# Editing a minibinder against Swi5-dependent recombination DNA repair protein 1

The target was Swi5-dependent recombination DNA repair protein 1 from the barnacle Amphibalanus amphitrite, possibly just one domain of it. Its binding site was largely helical, mixing nonpolar and charged side chains.

Target sequence: MQVLALICFAGSLMLARAQHSLPELARLTGCWREAAQQALAELQQRLEARGQPTDMAQLLRHLGIDPHLVRYDTEEQEFLPPNGT

Starting binder, 94 residues: MDFEKLINKIKEALELAKKSGGASSEELKLLQNAAIKVLAILVASEDGEDSEELAKKVKEAIKESMPEEESKEQVEAFEEAVKKVKEAKKKAKQ

Predicted complex (target, then binder):
């Protein structure tokens, strides 16, 4: 219920002013990368709760998502900062 | 589970996409597709009528948060992802 309401509320906001520069594009890209990282972590957590623990690298492979795209460090087994070095 | 934090990050990302007026970098498009795909899986994992209600709300949010051409593409990708998850759930019950 709370998830549905918030998603619909976010989608109803239409008053944004677009300003594009290279720093703004980088910030937008980082925001979406963080959203992808958090959605992946949530999915992994739900699989574990259902008795299906899944390695994140395996999950990304199954979904066809490049670990580099979402900045997942397979060696350290952790997500890197979405706007990162 | 930190679902409220995830919702806030998705909300923030949708708001920035509206501000950008459809930012077009290839990397950004790939990230949007990935995030929406995983969100579709999360929504489709809900059972029964809750899954259908959530799917309708997500499609409405996509349509309101993106230019029309871009939103049509993302709605189709979302619907396909939901369909695949439901098919996989059906096979797992057999």
């Amino acid at each position: 219920m709370q998830v549905l309401a918030l998603i619909c509320f976010a989608g109803s906001l239409m008053l944004a002013r677009a300003q594009h520069s290279l720093p703004e594009l980088a910030r937008l890209t980082g925001c979406w990368r963080e959203a992808a990282q958090q959605a992946l972590a949530e999915l992994q957590q739900r699989l574990e709760a259902r008795g299906q623990p899944t390695d994140m690298a395996q999950l990304l492979r199954h979904l066809g998502i490049d670990p580099h795209l979402v900045r997942y460090d397979t060696e350290e087994q952790e997500f890197l900062p979405p706007n990162g070095t | 589970m930190d679902f409220e934090k995830l919702i806030n990050k998705i909300k923030e990302a949708l708001e920035l996409a509206k501000k950008s007026g459809g930012a077009s970098s290839e990397e950004l498009k790939l990230l949007q597709n990935a995030a929406i795909k995983v969100l579709a899986i999360l929504v489709a994992s809900e059972d029964g009528e809750d899954s259908e209600e959530l799917a309708k709300k997500v499609k409405e949010a996509i349509k309101e948060s993106m230019p029309e051409e871009e939103s049509k593409e993302q709605v189709e990708a979302f619907e396909e992802a939901v369909k695949k998850v439901k098919e996989a759930k059906k096979k797992a019950k057999q």

All structures and outcomes here were model-based predictions, untested by experiment. Target residues are always identified as such; all others belong to the binder.

At the start, the binder's helix 1 lay along target Leu28, Cys31, Trp32 and Ala39, while helix 2 touched target Trp32, Ala36, Leu43, Ile65 and Leu69. Salt bridges reached target Arg33, Glu34 and Arg46. Each candidate was made from, and compared with, the best design so far, called the incumbent.

## Glycine in place of Lys19

Glycine at this helix 1 position was predicted to be tolerated, with no gain, so the starting design remained the incumbent. Neither residue made steady contact with the target, although the binder shifted its position.

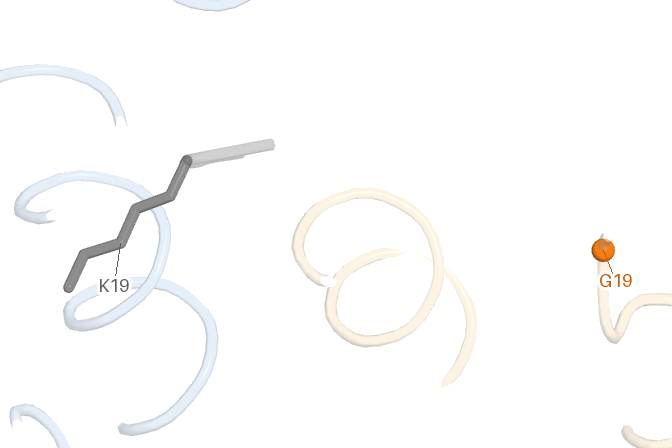
Glycine in place of Lys19, with the old side chain gray, the new orange, and target residues, blue in other close-ups, too distant to draw. Throughout, dashed lines are the polar contacts of just the one model drawn; the text goes by what most predictions agree on, which may be fewer bonds.

## Valine in place of Ile10, asparagine in place of Ala13, isoleucine in place of Ala23

These three edits were predicted to be advantageous and were carried forward. In helix 1, Ile10 had only grazed target Ala35, whereas Val10 rested against target Trp32. Asn13 kept alanine's contacts with target Cys31 and Trp32 and added a hydrogen bond to the former's backbone, a role that suits an amide.

In the following loop, Ile23 settled against target Leu25, which alanine had scarcely reached. The pose shifted, and Lys9 gained contact with target Ala35. Closer packing and the hydrogen bond plausibly helped, but no single edit could be credited.

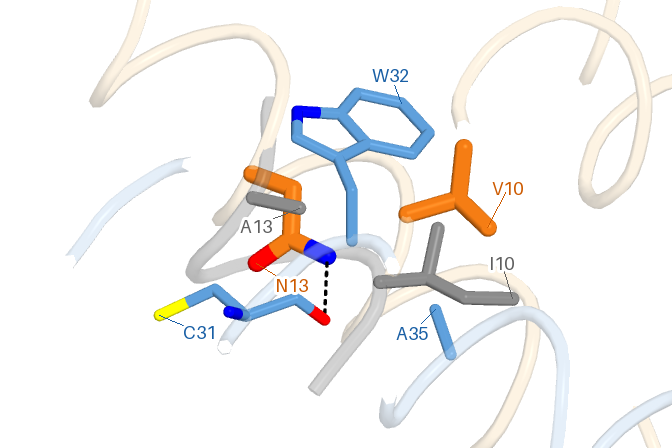
Asparagine in place of Ala13 and valine in place of Ile10, with target Cys31, Trp32 and Ala35.

## Lysine in place of Leu6, isoleucine in place of Leu28, tryptophan in place of Gln32

This candidate was a far poorer predicted binder and was dropped. Leu6 in helix 1 had touched target Ala39; in helix 2, Leu28 and Gln32 had both met target Trp32. The candidate could not be placed reliably, so its contacts were unknown. A charge at a nonpolar contact, or altered branching and bulk around the target's tryptophan, may have spoiled the fit.

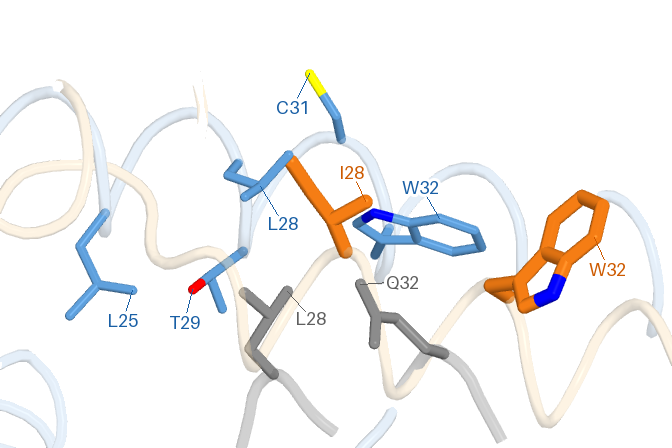
Isoleucine in place of Leu28 and tryptophan in place of Gln32, overlaid on the earlier pose with target Leu25, Leu28, Thr29, Cys31 and Trp32.

## Serine in place of Asp2

Serine in the N-terminal loop left predicted affinity about the same and was not kept. Neither side chain engaged the target steadily, and a new contact between Leu31 and target Trp32 brought no evident benefit.

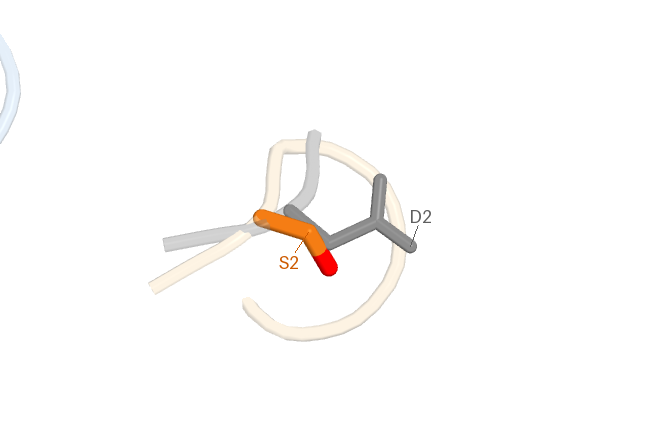
Serine in place of Asp2, with no target residue near enough to draw.

## Valine in place of Ala35

Valine at this helix 2 position was expected to enhance affinity and joined the incumbent. It met the same target residues as alanine had: Trp32, Ala35 and Ala36. Its two extra methyl groups probably filled this nonpolar space more completely. The gain came even though Phe3 lost its packing against target Arg46, and Leu42 against target Ala39.

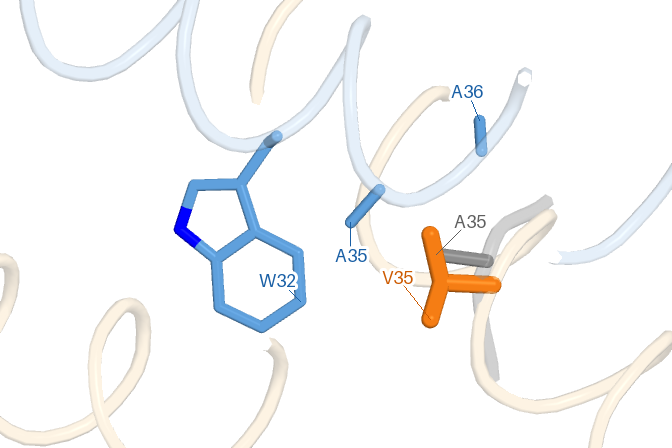
Valine in place of the binder's Ala35, with target Trp32, Ala35 and Ala36.

## Serine in place of Asp2, glutamate in place of Leu16, lysine in place of Asn33

Predicted affinity was lower with these edits, and the incumbent stood. In helix 1, position 16 traded packing against target Leu28 and Cys31 for a salt bridge with target Arg27, while Ala17 lost contact with target Leu28. Position 2 lost a faint touch on target Glu42, and position 33 in helix 2 had no steady partner before or after. The cost could not be assigned to one edit.

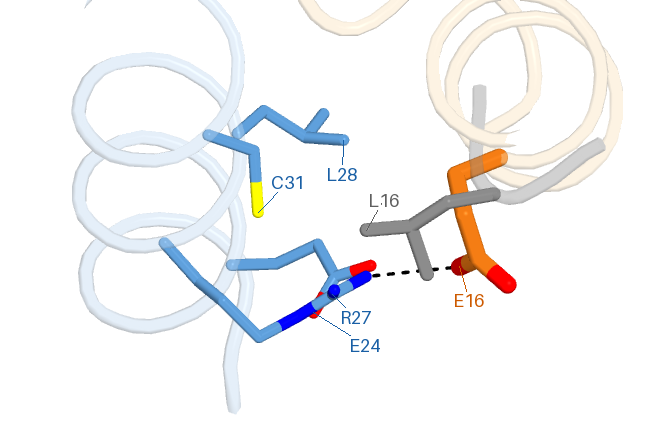
Glutamate in place of Leu16, with target Glu24, Arg27, Leu28 and Cys31.

## Tyrosine in place of Met1

Tyrosine at the N-terminus was expected to reduce affinity and was discarded. Methionine had brushed target Glu42 and Gln45, while tyrosine found no lasting contact. So small a difference did not readily explain the result.

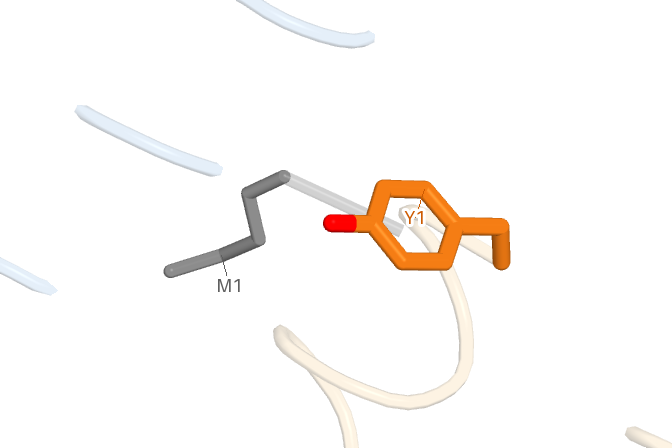
Tyrosine in place of Met1, with no target residue within drawing range.

## Isoleucine in place of Leu14, arginine in place of Val35

This pair was predicted to be severely damaging and was rejected. Leu14 in helix 1 and Val35 had both leaned on target Trp32, and no reliable pose emerged after the edits. Long, charged arginine probably fitted poorly in valine's nonpolar niche, although the altered branching at position 14 could also have contributed.

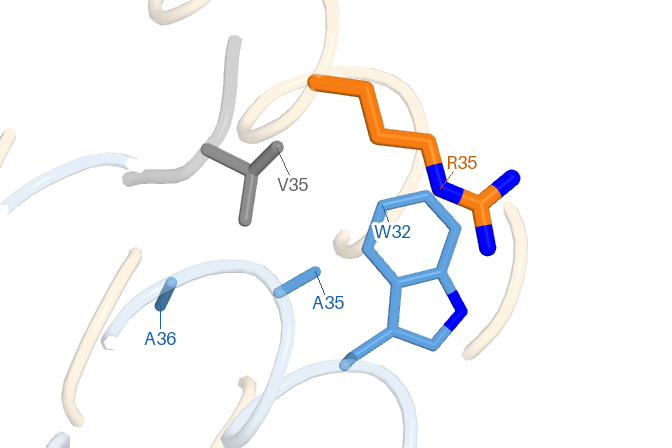
Arginine in place of Val35, overlaid on the earlier pose with target Trp32, Ala35 and Ala36.

## Tyrosine in place of Phe3, histidine in place of Asn13, tryptophan in place of Glu46

This candidate was predicted to bind far worse and was set aside. Position 13 lost its hydrogen bond and packing, with histidine only skimming target Leu15. In the loop after helix 2, Trp46 touched target Met1, Gln2 and Arg46 but could not reproduce glutamate's salt bridge to that arginine.

The binder shifted, bringing helix 1's Tyr3 against target Leu4, whereas Phe3 had grazed target Glu42 and Arg46. Leu6 and Lys9 also lost earlier contacts. Removing two polar anchors together may have let the binder slide.

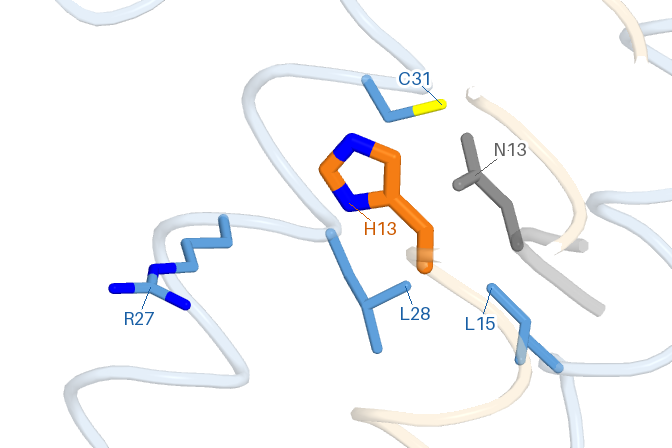
Histidine in place of Asn13, with target Leu15, Arg27, Leu28 and Cys31.

## Phenylalanine in place of Leu6, alanine in place of Leu16, alanine in place of Glu27

Predicted affinity was much lower with this trio, so none was kept. The binder adopted a different pose, in which positions 6 and 16 lost the leucines' packing. In helix 2, Glu27 had touched target Thr29 and paired with target Arg33, whereas alanine merely brushed target Leu69. Losing contacts on both helices probably undermined the original arrangement.

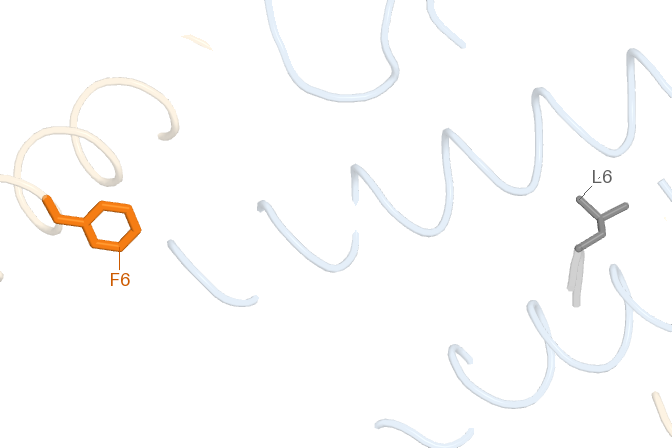
Phenylalanine in place of Leu6, with no target residue close enough to show.

## Leucine in place of Phe3

Leucine at the start of helix 1 gave a better predicted binder, which became the incumbent. Like phenylalanine, it only grazed target Arg46. Elsewhere, Leu42 regained target Ala39 and Leu16 loosened from target Leu28. The smaller side chain may have let neighbours settle, but the contacts offered no clear explanation.

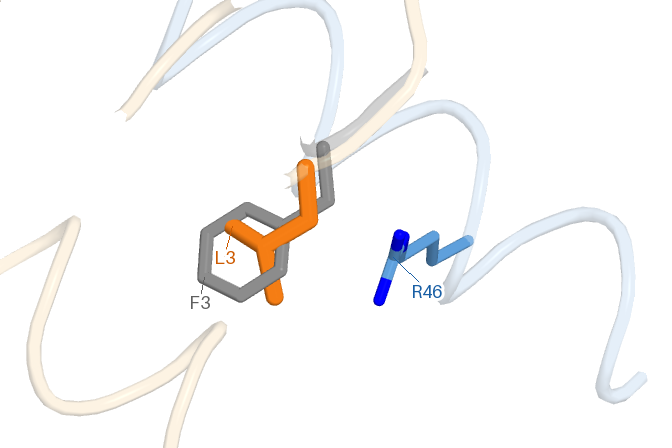
Leucine in place of Phe3, with target Arg46.

## Glutamate in place of Leu16

Alone, this glutamate was predicted to be tolerated, and the incumbent stayed. Leucine's by now marginal contacts gave way to a salt bridge with target Arg27. Repulsion from nearby target Glu24, and Ala17's lost contact with target Leu28, may have offset it. The earlier setback involving Glu16 might therefore have reflected its companion edits or the different incumbent.

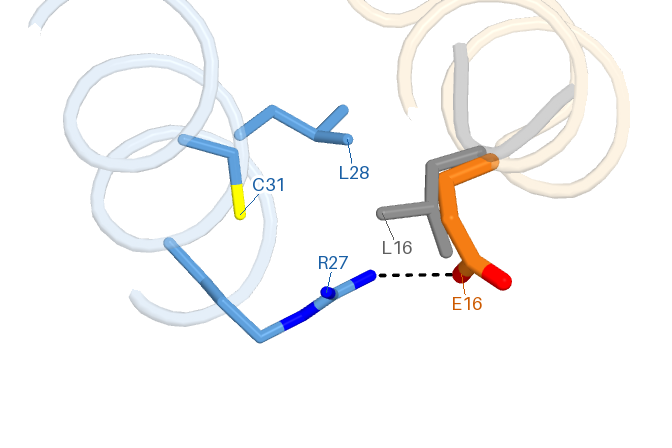
Glutamate in place of Leu16, with target Arg27, Leu28 and Cys31.

## Glutamate in place of Lys90

This charge reversal in helix 4 was predicted to be neutral and was not retained. Neither residue had a steady target partner. Leu16 gained contact with target Leu28, and Ile23 with target Ser21, without apparent benefit.

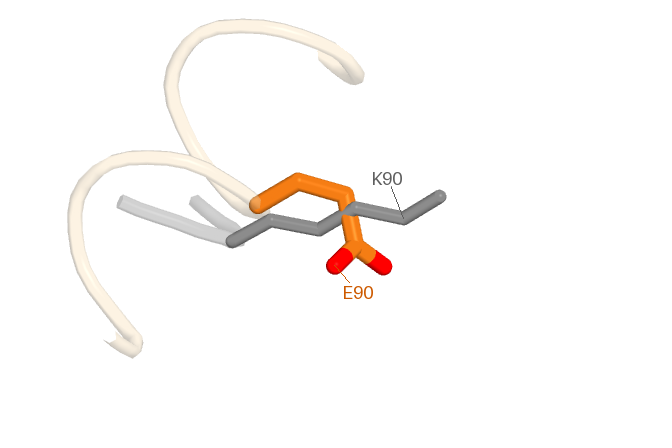
Glutamate in place of Lys90, too far from the target for any of its residues to appear.

## Glutamine in place of Lys37

Glutamine in helix 2 left predicted affinity essentially unchanged, and lysine stayed. Both donated a hydrogen bond to the backbone of target Leu63, though only lysine also packed against that residue. The positive charge thus seemed dispensable.

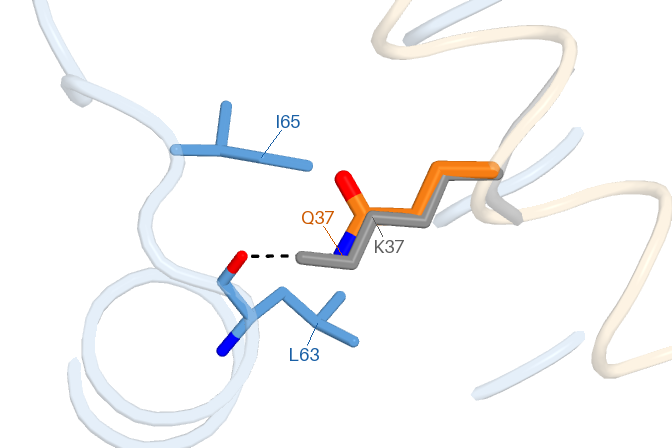
Glutamine in place of Lys37, with target Leu63 and Ile65.

## Leucine in place of Asn13, glutamate in place of Leu16, glutamine in place of Val35

Together these edits were predicted to be highly damaging and were dropped. No dependable pose was found. Leucine's side chain could not supply asparagine's hydrogen bond to target Cys31, and glutamine brought a longer, polar group to valine's position. Since Glu16 alone had been tolerated, those two edits were the likelier causes.

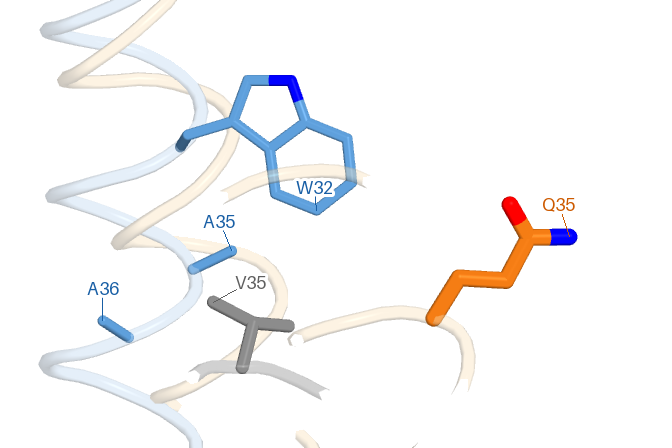
Glutamine in place of Val35, overlaid on the earlier pose with target Trp32, Ala35 and Ala36.

## Glutamate in place of Leu16, tyrosine in place of Ala17

With these neighbouring helix 1 edits, the candidate was predicted to bind better and became the incumbent. Glu16 again replaced faint contacts with a salt bridge to target Arg27, this time without a close approach to target Glu24. Tyr17 only brushed target Leu28, where alanine had packed, and Ile23 moved from target Glu24 to target Ser21. Tyrosine may have helped position the glutamate, but it was never tried alone.

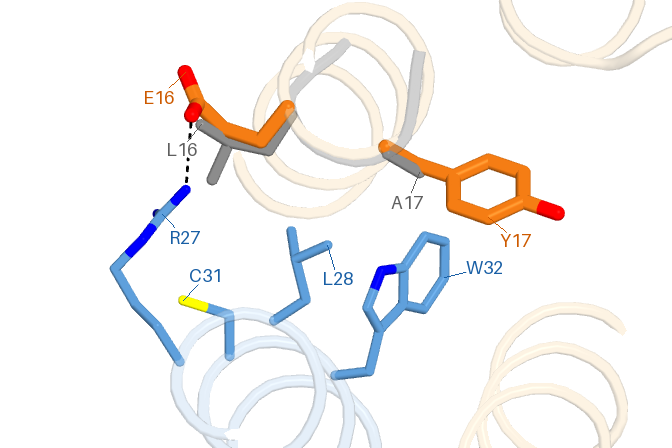
Glutamate in place of Leu16 and tyrosine in place of Ala17, with target Arg27, Leu28, Cys31 and Trp32.

## The final design

The last incumbent was the best overall and a far better predicted binder than the starting design. It carried Leu3, Val10, Asn13, Glu16, Tyr17, Ile23 and Val35, and its interface was modelled with confidence.

Final sequence: MDLEKLINKVKENLEEYKKSGGISSEELKLLQNAVIKVLAILVASEDGEDSEELAKKVKEAIKESMPEEESKEQVEAFEEAVKKVKEAKKKAKQ

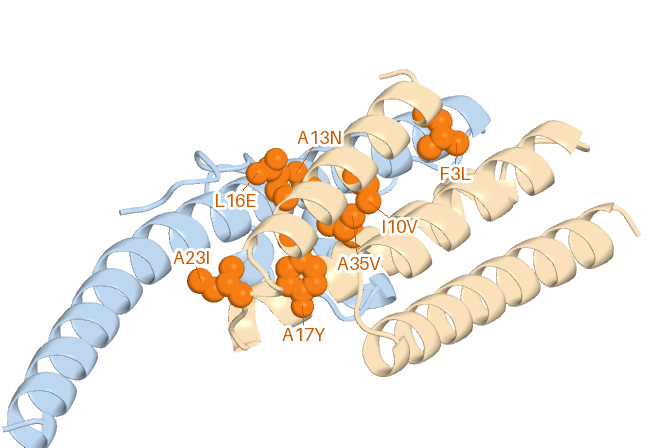
The final complex, with the target pale blue, the binder pale orange and side chains that differ from the start as orange spheres.

## What this target wanted from a binder

The predictions favored close, mostly nonpolar packing around target Trp32, supplied by Val10, Leu14, Leu28, Gln32 and Val35. Position 35 gave the clearest lesson: valine improved on alanine, while candidates with arginine or glutamine there, among other edits, fared far worse. Aliphatic side chains at positions 6, 23, 30, 31, 34, 38, 41 and 42 extended this surface.

The favored polar contacts were backbone hydrogen bonds from Asn13 to target Cys31 and from lysine or glutamine at position 37 to target Leu63. Glutamates at positions 16, 27 and 46 paired with target Arg27, Arg33 and Arg46, and Lys9 with target Glu34, although Glu16 brought a gain only alongside Tyr17. At the periphery, leucine was preferred to phenylalanine at position 3 and methionine to tyrosine at position 1, while the edits at 2, 19 and 90 mattered little.

Mostly on the evidence of combined edits, the predictions argued against crowding target Trp32 with bulky or charged groups, placing a charge or a ring at position 6, and removing the polar anchors at positions 13, 27 and 46.